Interviewer: The target is adenylate kinase from the Parcubacteria group, with this sequence: MEKEVKEKLTIAILGRSGCGKGTQAHLLVNRLKRRGVIHISTGALLRDLMHDSTPTGHITRSIMERGRLHPSWIAAYTWLKIIIEGNGAAKDMVFDGAPRRVWEVKLLDEVMKWHGRPLPICLYIDVSRGETMRRLLARKRADDTVAAIKSRLDYFPKEVVPALRYYKKEGRLITINGNQAPDRVWKEIDAAFGKRLGKQWPRASR

The starting minibinder is: MDFEDYKDLDEPELVAALLRYAEEEGRRNPSMRREAEELARAILEYKESKGSEDDEEAFDRLLSAVLDFYEAYERVRR

Here is the predicted structure of the unmutated complex.
């Protein structure tokens, strides 16, 4: 069987703002390091785009300087660029902050199919509503405005929840209890992927 | 508002405590009345939305009202 390309993993991490996605993304990347992995985050390419003298660059900078989120198609441009121009299609992929809408999810599926790769698995880090409220009431003071926090909160029900429903319907959603210390969250992730993927899931390195 | 009082409450207990606190602060602090009333309304809508397809949006509105209430509380405290 032709399995090497068909054994490459694509993991998309989703969750409400403040759920600990970044911490778990780094742990996933570290676990997959020996297999060859790329961490797909839109931030660096987005910053480069904002400095371009093109109309798109100017509009993107204006939007973000006003505290607004860039459009999802710009996010899709950035992760497509990494896959197309880099060696990304030959590596495991950990997506952090994308895809975030159903149409992005379907586009990523198409990209994976075209490359002969398995479809992405969504890792949802689920923080309870009580814990979400407690974290909000405890407030992070540094550099967060109320407007910025509200913008990130509104995005979840409008865009992320439909994407989660799509992954669940496809049988590609892994839900993890995010109401734990980061090492316990990771232990649950490790166990869930071990169960789902069997020997494809790498063992902890020494 | 004393956040240590909330840290161990489960979600229904936390929501109930926030409602009582909003009603108390709305009576005590006229400058917070609007935010307190909006928080109380958001809590009641959230409780009524449970089990419906709208409950995630109701929860989001509750979080927004909590932020507005918290910001108003910080202004009064200065």
């Amino acid at each position: 069987m032709e399995k090497e390309v068909k054994e490459k993993l694509t993991i998309a991490i989703l969750g409400r703002s403040g759920c600990g996605k970044g911490t778990q993304a780094h742990l996933l990347v570290n676990r997959l390091k020996r297999r060859g992995v790329i961490h797909i985050s839109t931030g660096a390419l987005l910053r480069d785009l904002m400095h371009d003298s093109t109309p798109t660059g100017h509009i993107t900078r204006s939007i973000m300087e006003r505290g607004r989120l860039h459009p999802s198609w710009i996010a899709a441009y950035t992760w497509l660029k990494i896959i197309i121009e880099g060696n990304g299609a030959a590596k495991d992929m950990v997506f952090d902050g994308a895809p975030r809408r159903v149409w992005e999810v379907k586009l990523l599926d198409e990209v994976m199919k075209w490359h002969g790769r398995p479809l992405p698995i969504c890792l949802y880090i689920d923080v309870s509503r009580g814990e979400t409220m407690r974290r909000l009431l405890a407030r992070k003071r540094a550099d967060d405005t109320v407007a910025a926090i509200k913008s990130r909160l509104d995005y979840f029900p409008k865009e992320v929840v439909p994407a989660l429903r799509y992954y669940k319907k496809e049988g590609r959603l892994i839900t993890i209890n995010g109401n734990q210390a980061p090492d316990r969250v990771w232990k649950e992730i490790d166990a869930a992927f071990g169960k789902r993927l069997g020997k494809q899931w790498p063992r902890a390195s020494r | 508002m004393d956040f240590e009082d909330y840290k161990d409450l489960d979600e229904p207990e936390l929501v109930a405590a926030l409602l009582r606190y909003a009603e108390e602060e709305g009576r005590r602090n006229p400058s917070m009345r609007r935010e307190a009333e909006e928080l109380a309304r958001a809590i009641l809508e959230y409780k009524e939305s449970k089990g419906s397809e709208d409950d995630e949006e109701a929860f989001d509105r509750l979080l927004s009202a909590v932020l507005d209430f918290y910001e108003a509380y910080e202004r009064v405290r200065r």

All structures and binding outcomes here are computer predictions, not measurements.

The first trial puts tyrosine in place of the binder's Leu14. What happens?

Designer: Computed binding goes down. Leu14, in helix 2, rests against the target's Gly130 and Met133, and with tyrosine the binder has no reliable placement. The larger ring may not fit so close to the target helix. The starting design remains the current lead.

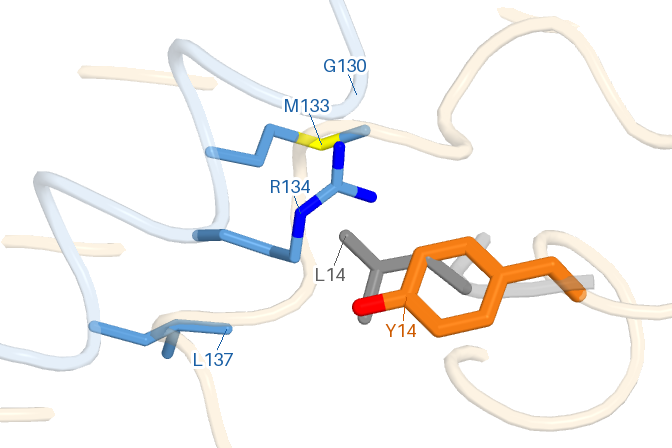
Tyrosine in place of Leu14, overlaid on the earlier pose near Gly130, Met133, Arg134 and Leu137, with the old side chain gray, the new one orange and target residues blue. The close-ups each come from a single predicted structure, whose polar contacts are dashed; the discussion ignores those that don't recur across predictions.

Interviewer: What about glutamate in place of Asp55, with glutamine in place of Arg77?

Designer: The pair is computed to be unfavorable, and its docking is uncertain. Both sit in helix 4, where Asp55 forms a salt bridge with the target's Arg129 and Arg77 has no lasting contact. Glutamate's extra length could misalign that bridge, though neither mutation is tried alone.

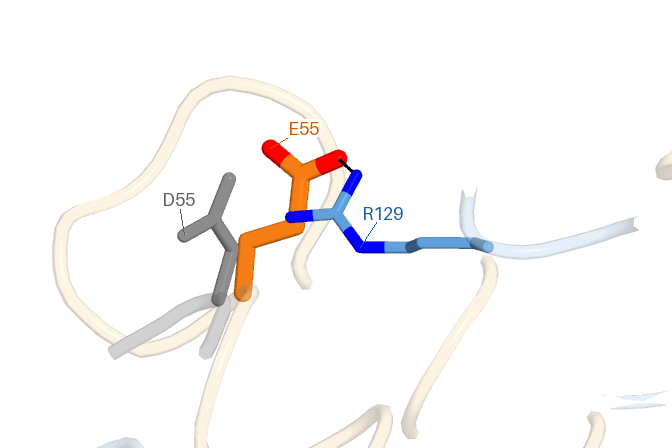
Glutamate in place of Asp55, with the target's Arg129.

Interviewer: And histidine in place of Ser64, also in helix 4?

Designer: That is predicted to boost binding greatly. Serine only grazes the target's Lys150, whereas histidine lies against it and hydrogen-bonds to the target's Asp154. The binder's Asp60 loses its hydrogen bond to the Asp154 backbone, but a ring that offers both packing surface and a polar partner seems to more than compensate. This becomes the current lead.

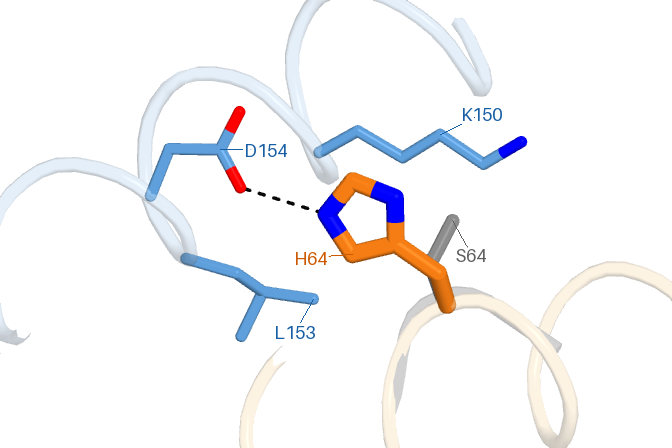
Histidine in place of Ser64, with the target's Lys150, Leu153 and Asp154.

Interviewer: How does it fare with tyrosine in place of Lys7 and phenylalanine in place of Tyr46?

Designer: It scores far below the current lead. In helix 1, Tyr7 settles against the target's Arg134 and Leu137, where lysine only brushed Arg134. In helix 3, Phe46 still touches the target's Arg129 but lacks the hydroxyl that hydrogen-bonded to it. The binder's Leu9 also loses its backbone hydrogen bond to Arg134, and its Glu11 leaves Arg129 and Gly130. These losses may outweigh the new packing, including some along helix 4, but the blame can't be divided between the mutations.

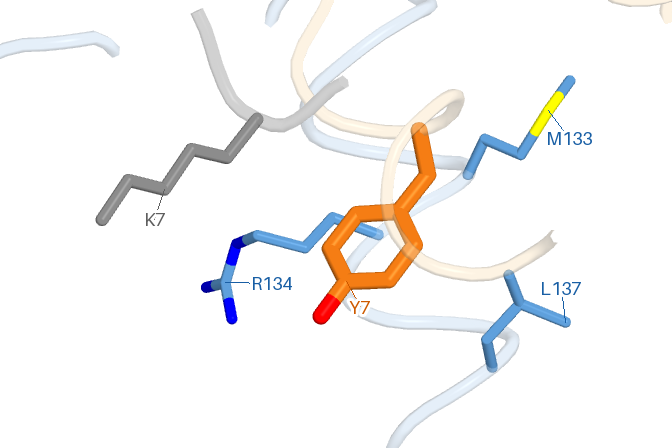
Tyrosine in place of Lys7 near the target's Met133, Arg134 and Leu137, with the old binder overlaid on the new pose.

Interviewer: Next come phenylalanine in place of Glu56 and lysine in place of Asp60.

Designer: Computed binding goes down sharply, with no dependable pose. In helix 4, Glu56 forms salt bridges with the target's Arg16 and Arg129 and touches Phe156, while Asp60 meets the target's Pro157 near the like-charged Asp154. Lysine could in principle relieve that repulsion, but phenylalanine can't pair with arginines. Losing the bridges is a plausible cause, though not an isolated one.

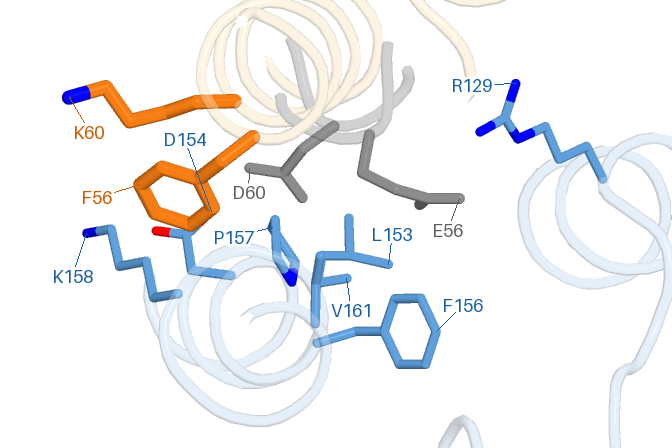
Phenylalanine in place of Glu56 and lysine in place of Asp60, overlaid on the earlier pose near target residues including Arg129, Asp154, Phe156 and Pro157.

Interviewer: What does glutamine in place of Phe59 do?

Designer: It is predicted to diminish binding severely. Phe59 reaches from helix 4 to the target's Arg16, Arg129, Thr132 and Met133, and without it the binder's position is unresolved. A smaller, polar amide probably can't replace a broad ring lying against methionine and the hydrocarbon stems of the arginines.

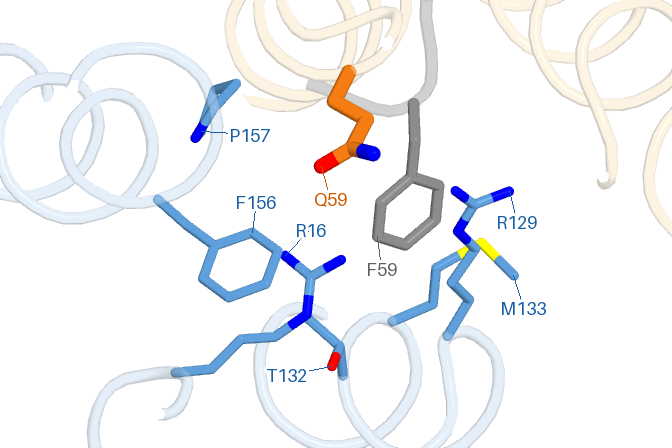
Glutamine in place of Phe59, overlaid on the earlier pose near target residues including Arg16, Arg129, Thr132 and Met133.

Interviewer: Suppose glutamine in place of Phe59 comes with lysine in place of Tyr70.

Designer: That scores far below the current lead too, again without a trustworthy pose. Tyr70, further along helix 4, only skims the target's Leu137 and Arg139. Since Gln59 alone causes a large predicted drop, this says little about Lys70, except that it doesn't rescue the loss.

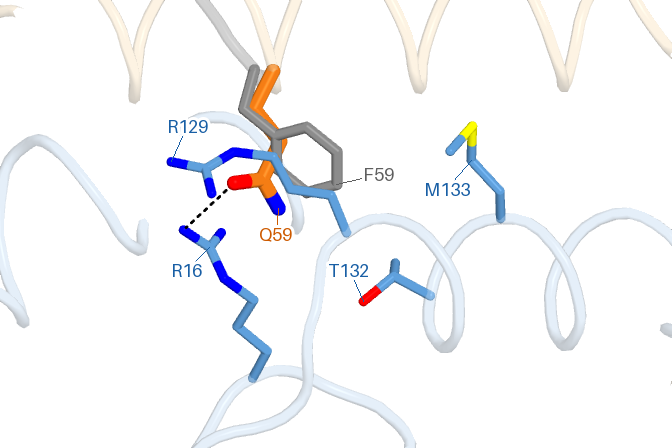
Glutamine in place of Phe59, with the target's Arg16, Arg129, Thr132 and Met133.

Interviewer: How about asparagine in place of Glu56, on its own?

Designer: It is computed to be strongly unfavorable. Asparagine manages a hydrogen bond to the target's Arg129, but the salt bridges to Arg16 and Arg129 are gone, as is the contact with Phe156. Being shorter and neutral, it appears to lack the reach and charge this arginine pair calls for.

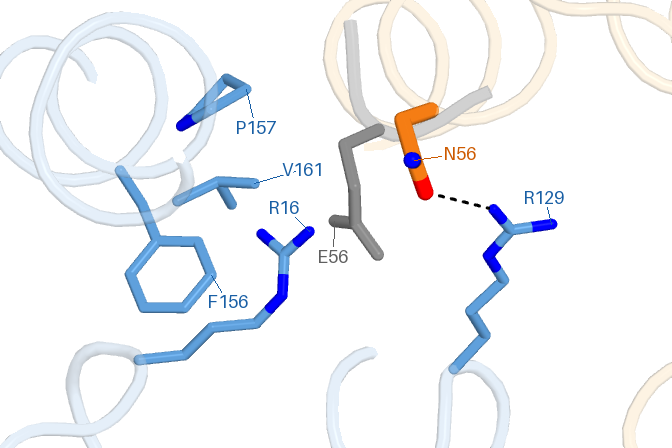
Asparagine in place of Glu56, with the target's Arg16, Arg129, Phe156, Pro157 and Val161.

Interviewer: And lysine in place of Phe59?

Designer: Computed binding goes down steeply, and no clear docking emerges. Lysine brings positive charge toward the target's Arg16 and Arg129, which may hurt. But neutral glutamine also fares badly here, so the likelier shared cause is losing the ring that covers them, Thr132 and Met133.

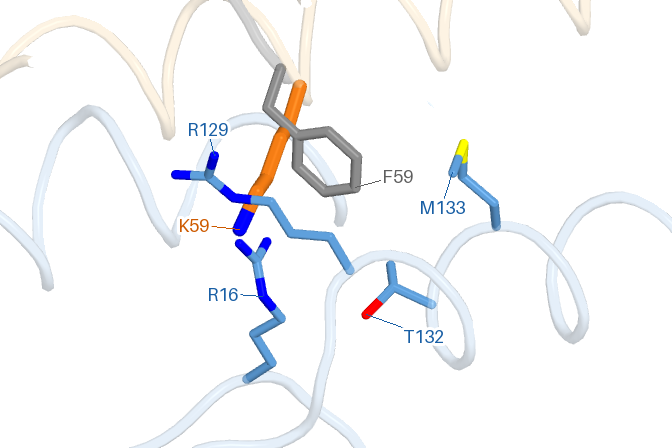
Lysine in place of Phe59, overlaid on the earlier pose near the target's Arg16, Arg129, Thr132 and Met133.

Interviewer: What comes of tryptophan in place of Phe3?

Designer: Computed binding is essentially unchanged. Either ring, projecting from helix 1, leans on the target's Leu137. The position seems to have room for extra bulk without gaining a partner from it, and the current lead keeps Phe3.

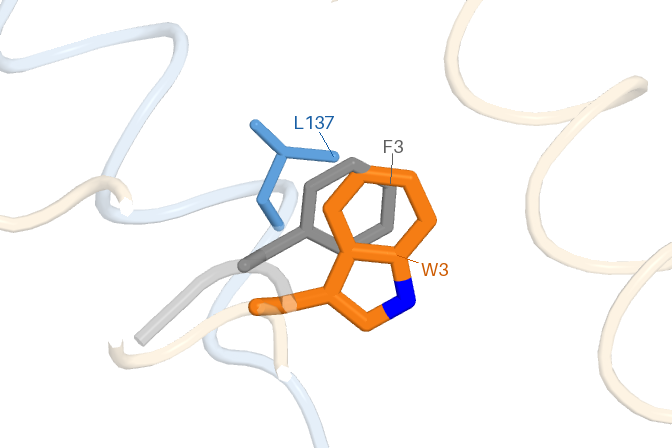
Tryptophan in place of Phe3, with the target's Leu137.

Interviewer: Then there is alanine in place of Glu11.

Designer: That is predicted to diminish binding. Glu11, in helix 2, lies along the target's Arg129, Gly130 and Met133, while alanine holds no consistent contact. The binder's Leu14 and Val15 also leave Met133, and Leu9 loses its backbone bond to Arg134. Despite new contacts in helices 1 and 4, the longer side chain seems to be needed to keep this stretch seated.

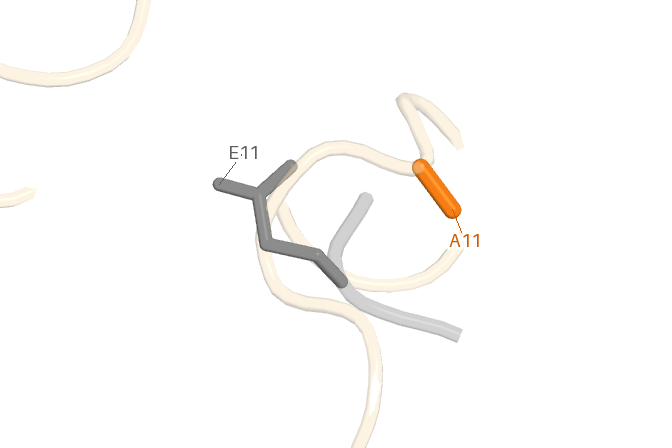
Alanine in place of Glu11, with the old binder overlaid on the new pose and no target residue near enough to draw.

Interviewer: What about lysine in place of Leu9, with glutamine in place of His64?

Designer: The combination scores below the current lead, and the contacts don't explain why. Lys9, in the loop after helix 1, keeps the backbone hydrogen bond to the target's Arg134. Gln64 preserves histidine's contacts with the target's Lys150 and Asp154 and even adds a hydrogen bond to the Lys150 backbone. Either mutation could be responsible.

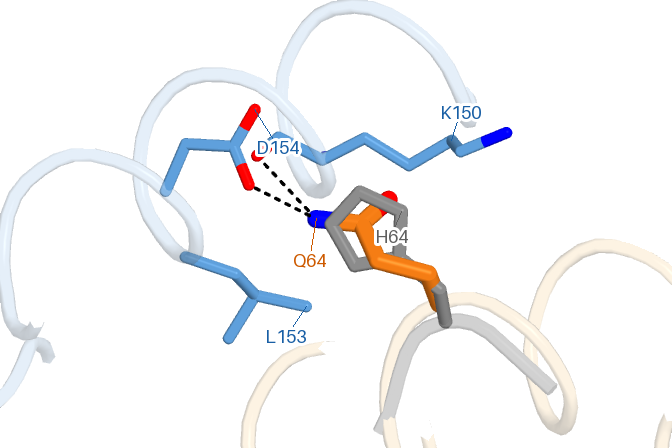
Glutamine in place of His64, with the target's Lys150, Leu153 and Asp154.

Interviewer: How does phenylalanine in place of Leu14 do?

Designer: It is computed to be unfavorable. In the current lead, Leu14 touches the target's Met133 and Leu137. Phenylalanine retains only Met133, and the binder's Val66 loses touch with the target's Leu136. As tyrosine also scores below leucine, the trouble is probably the rigid ring more than a hydroxyl.

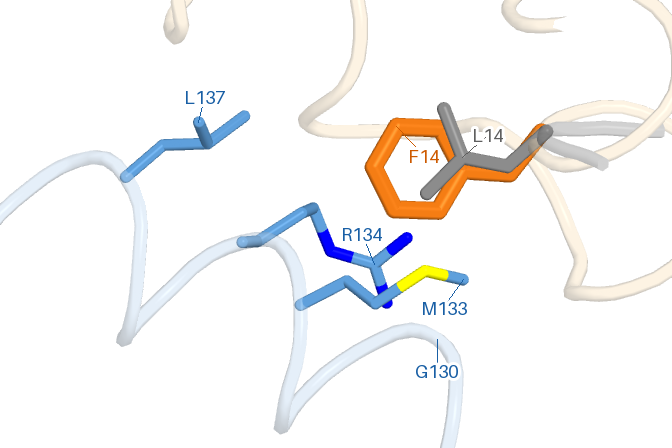
Phenylalanine in place of Leu14, with the target's Gly130, Met133, Arg134 and Leu137.

Interviewer: Now take asparagine in place of Leu18 together with lysine in place of Asp60.

Designer: Computed binding goes down a long way, and the arrangement of the complex becomes doubtful. Leu18, in helix 2, makes a hydrophobic contact with the target's Leu137, for which polar asparagine is poorly suited. Lys60 replaces the acid beside the target's Asp154 and Pro157. It has now appeared in two poorly scoring pairs but never alone, so its own effect is unknown.

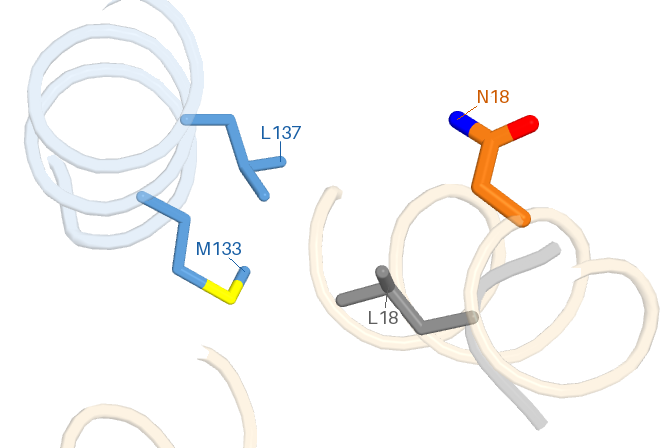
Asparagine in place of Leu18, overlaid on the earlier pose near the target's Met133 and Leu137.

Interviewer: And histidine in place of Leu14?

Designer: It is predicted to diminish binding greatly. Histidine gives up leucine's contacts with the target's Met133 and Leu137, and the binder shifts. Its Leu9, Val66 and Tyr70 find new contacts, but Leu9's backbone bond to Arg134 disappears and Glu11 leaves Arg129 and Gly130. Every ring tried here scores below leucine, and polarity may add to the mismatch.

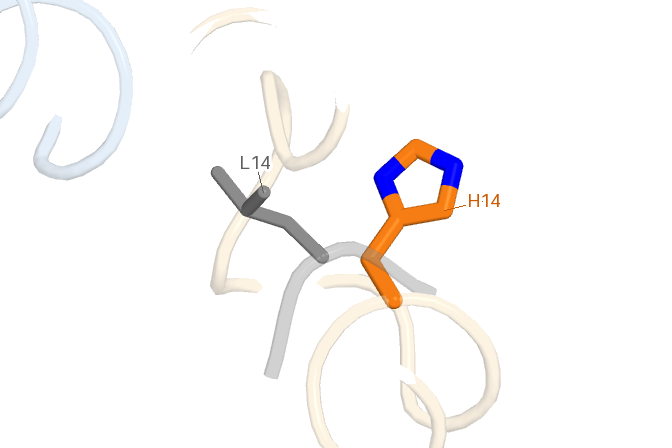
Histidine in place of Leu14, with the old binder overlaid on the new pose and no target residue within drawing range.

Interviewer: What happens with phenylalanine in place of Tyr6 and leucine in place of Val66?

Designer: Computed binding goes up. In helix 1, Tyr6 hardly reached the target's Arg134, whereas Phe6 rests on Leu137. In helix 4, Leu66 keeps valine's contacts with the target's Leu136 and Leu137 and extends to Met133. The binder's Tyr70 now touches Leu137 and hydrogen-bonds to its backbone, and Glu71 gains a salt bridge to the target's Arg139, although Glu56 slips off Phe156. Fuller coverage of the hydrophobic patch is a likely reason, but neither mutation can take the credit alone. Both enter the current lead.

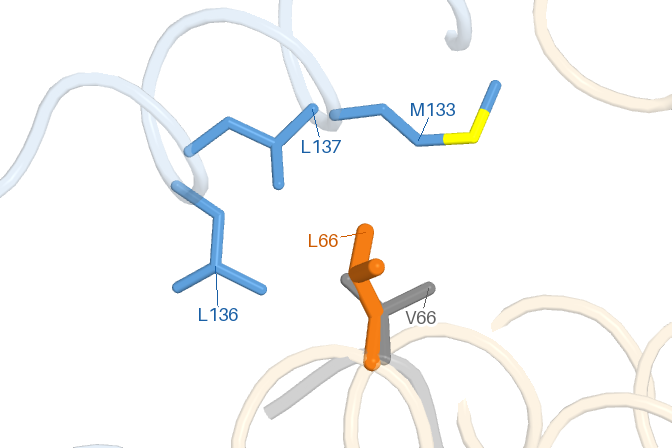
Leucine in place of Val66, with the target's Met133, Leu136 and Leu137.

Interviewer: What about lysine in place of Tyr70 in that design?

Designer: It is computed to be favorable. Lysine still lies against the target's Leu137, but the hydrogen bond moves from the backbone of Leu137 to that of Arg139, in the adjoining loop. Its flexible stem and terminal amine may suit this edge of the patch better than a stiff ring. Lys70 joins the current lead, a benefit that wasn't apparent in the earlier trial with Gln59.

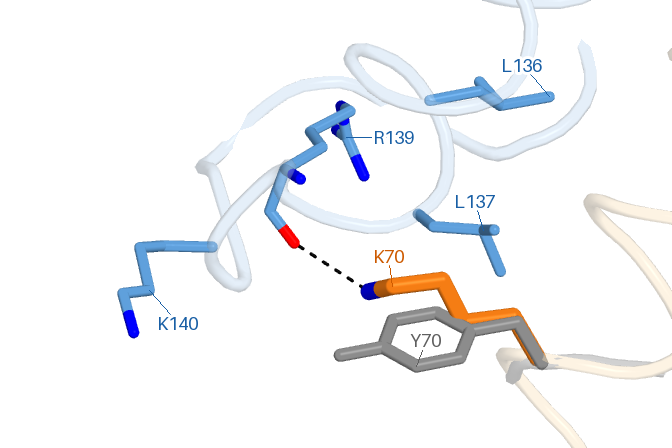
Lysine in place of Tyr70, with the target's Leu136, Leu137, Arg139 and Lys140.

Interviewer: And asparagine in place of Leu66?

Designer: That scores far below the current lead and leaves the binder without a convincing pose. Asparagine resembles leucine in shape, but it presents a polar amide to the target's Met133, Leu136 and Leu137. Those side chains offer it little hydrogen bonding, so burying it is probably costly. Leu66 stays.

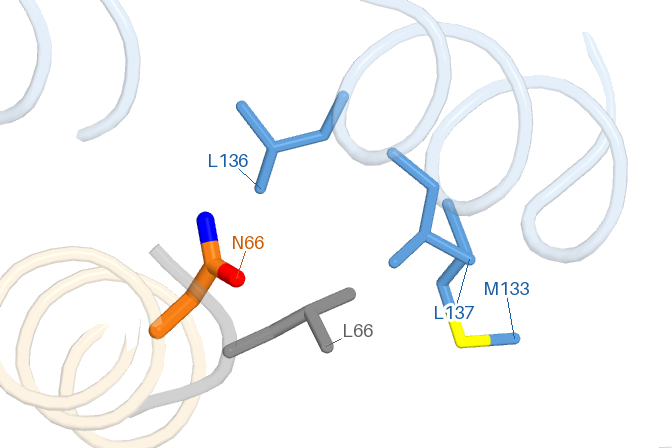
Asparagine in place of Leu66, overlaid on the earlier pose near the target's Met133, Leu136 and Leu137.

Interviewer: Which design comes out best overall?

Designer: The one carrying Phe6, His64, Leu66 and Lys70. It scores far above the starting design, and its interface is predicted with confidence. Its sequence is: MDFEDFKDLDEPELVAALLRYAEEEGRRNPSMRREAEELARAILEYKESKGSEDDEEAFDRLLHALLDFKEAYERVRR

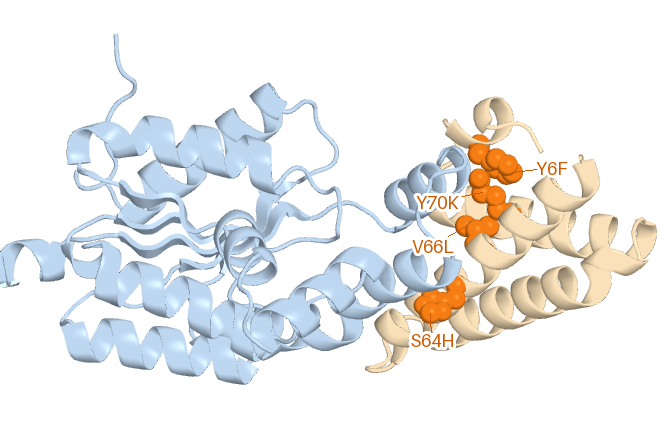
The whole final complex, with the target pale blue, the binder pale orange and the side chains that differ from the start as orange spheres.

Interviewer: So what does this target want from a binder?

Designer: The predictions favor hydrophobic coverage of the target's Met133, Leu136 and Leu137, with matched polar partners around it. On the binder, that means an aromatic ring at 59, leucine at 14 and a nonpolar side chain such as leucine at 66. Phe3 and Phe6 cover Leu137, and Leu63 and Leu67 extend the packing toward the target's Leu153 and Ile149, though those two leucines are never varied.

Around that core, the predictions favor glutamate at 56 for the target's Arg16 and Arg129, with the binder's Glu11, Tyr46 and Asp55 also meeting Arg129. They favor histidine at 64 for the target's Lys150 and Asp154, and lysine at 70 for the Arg139 backbone.

They disfavor polar replacements at 59 or 66, rings at 14, trimming Glu11 to alanine and removing the charge at 56. New contacts alone are no guarantee of better predicted binding, particularly when established ones are lost in exchange.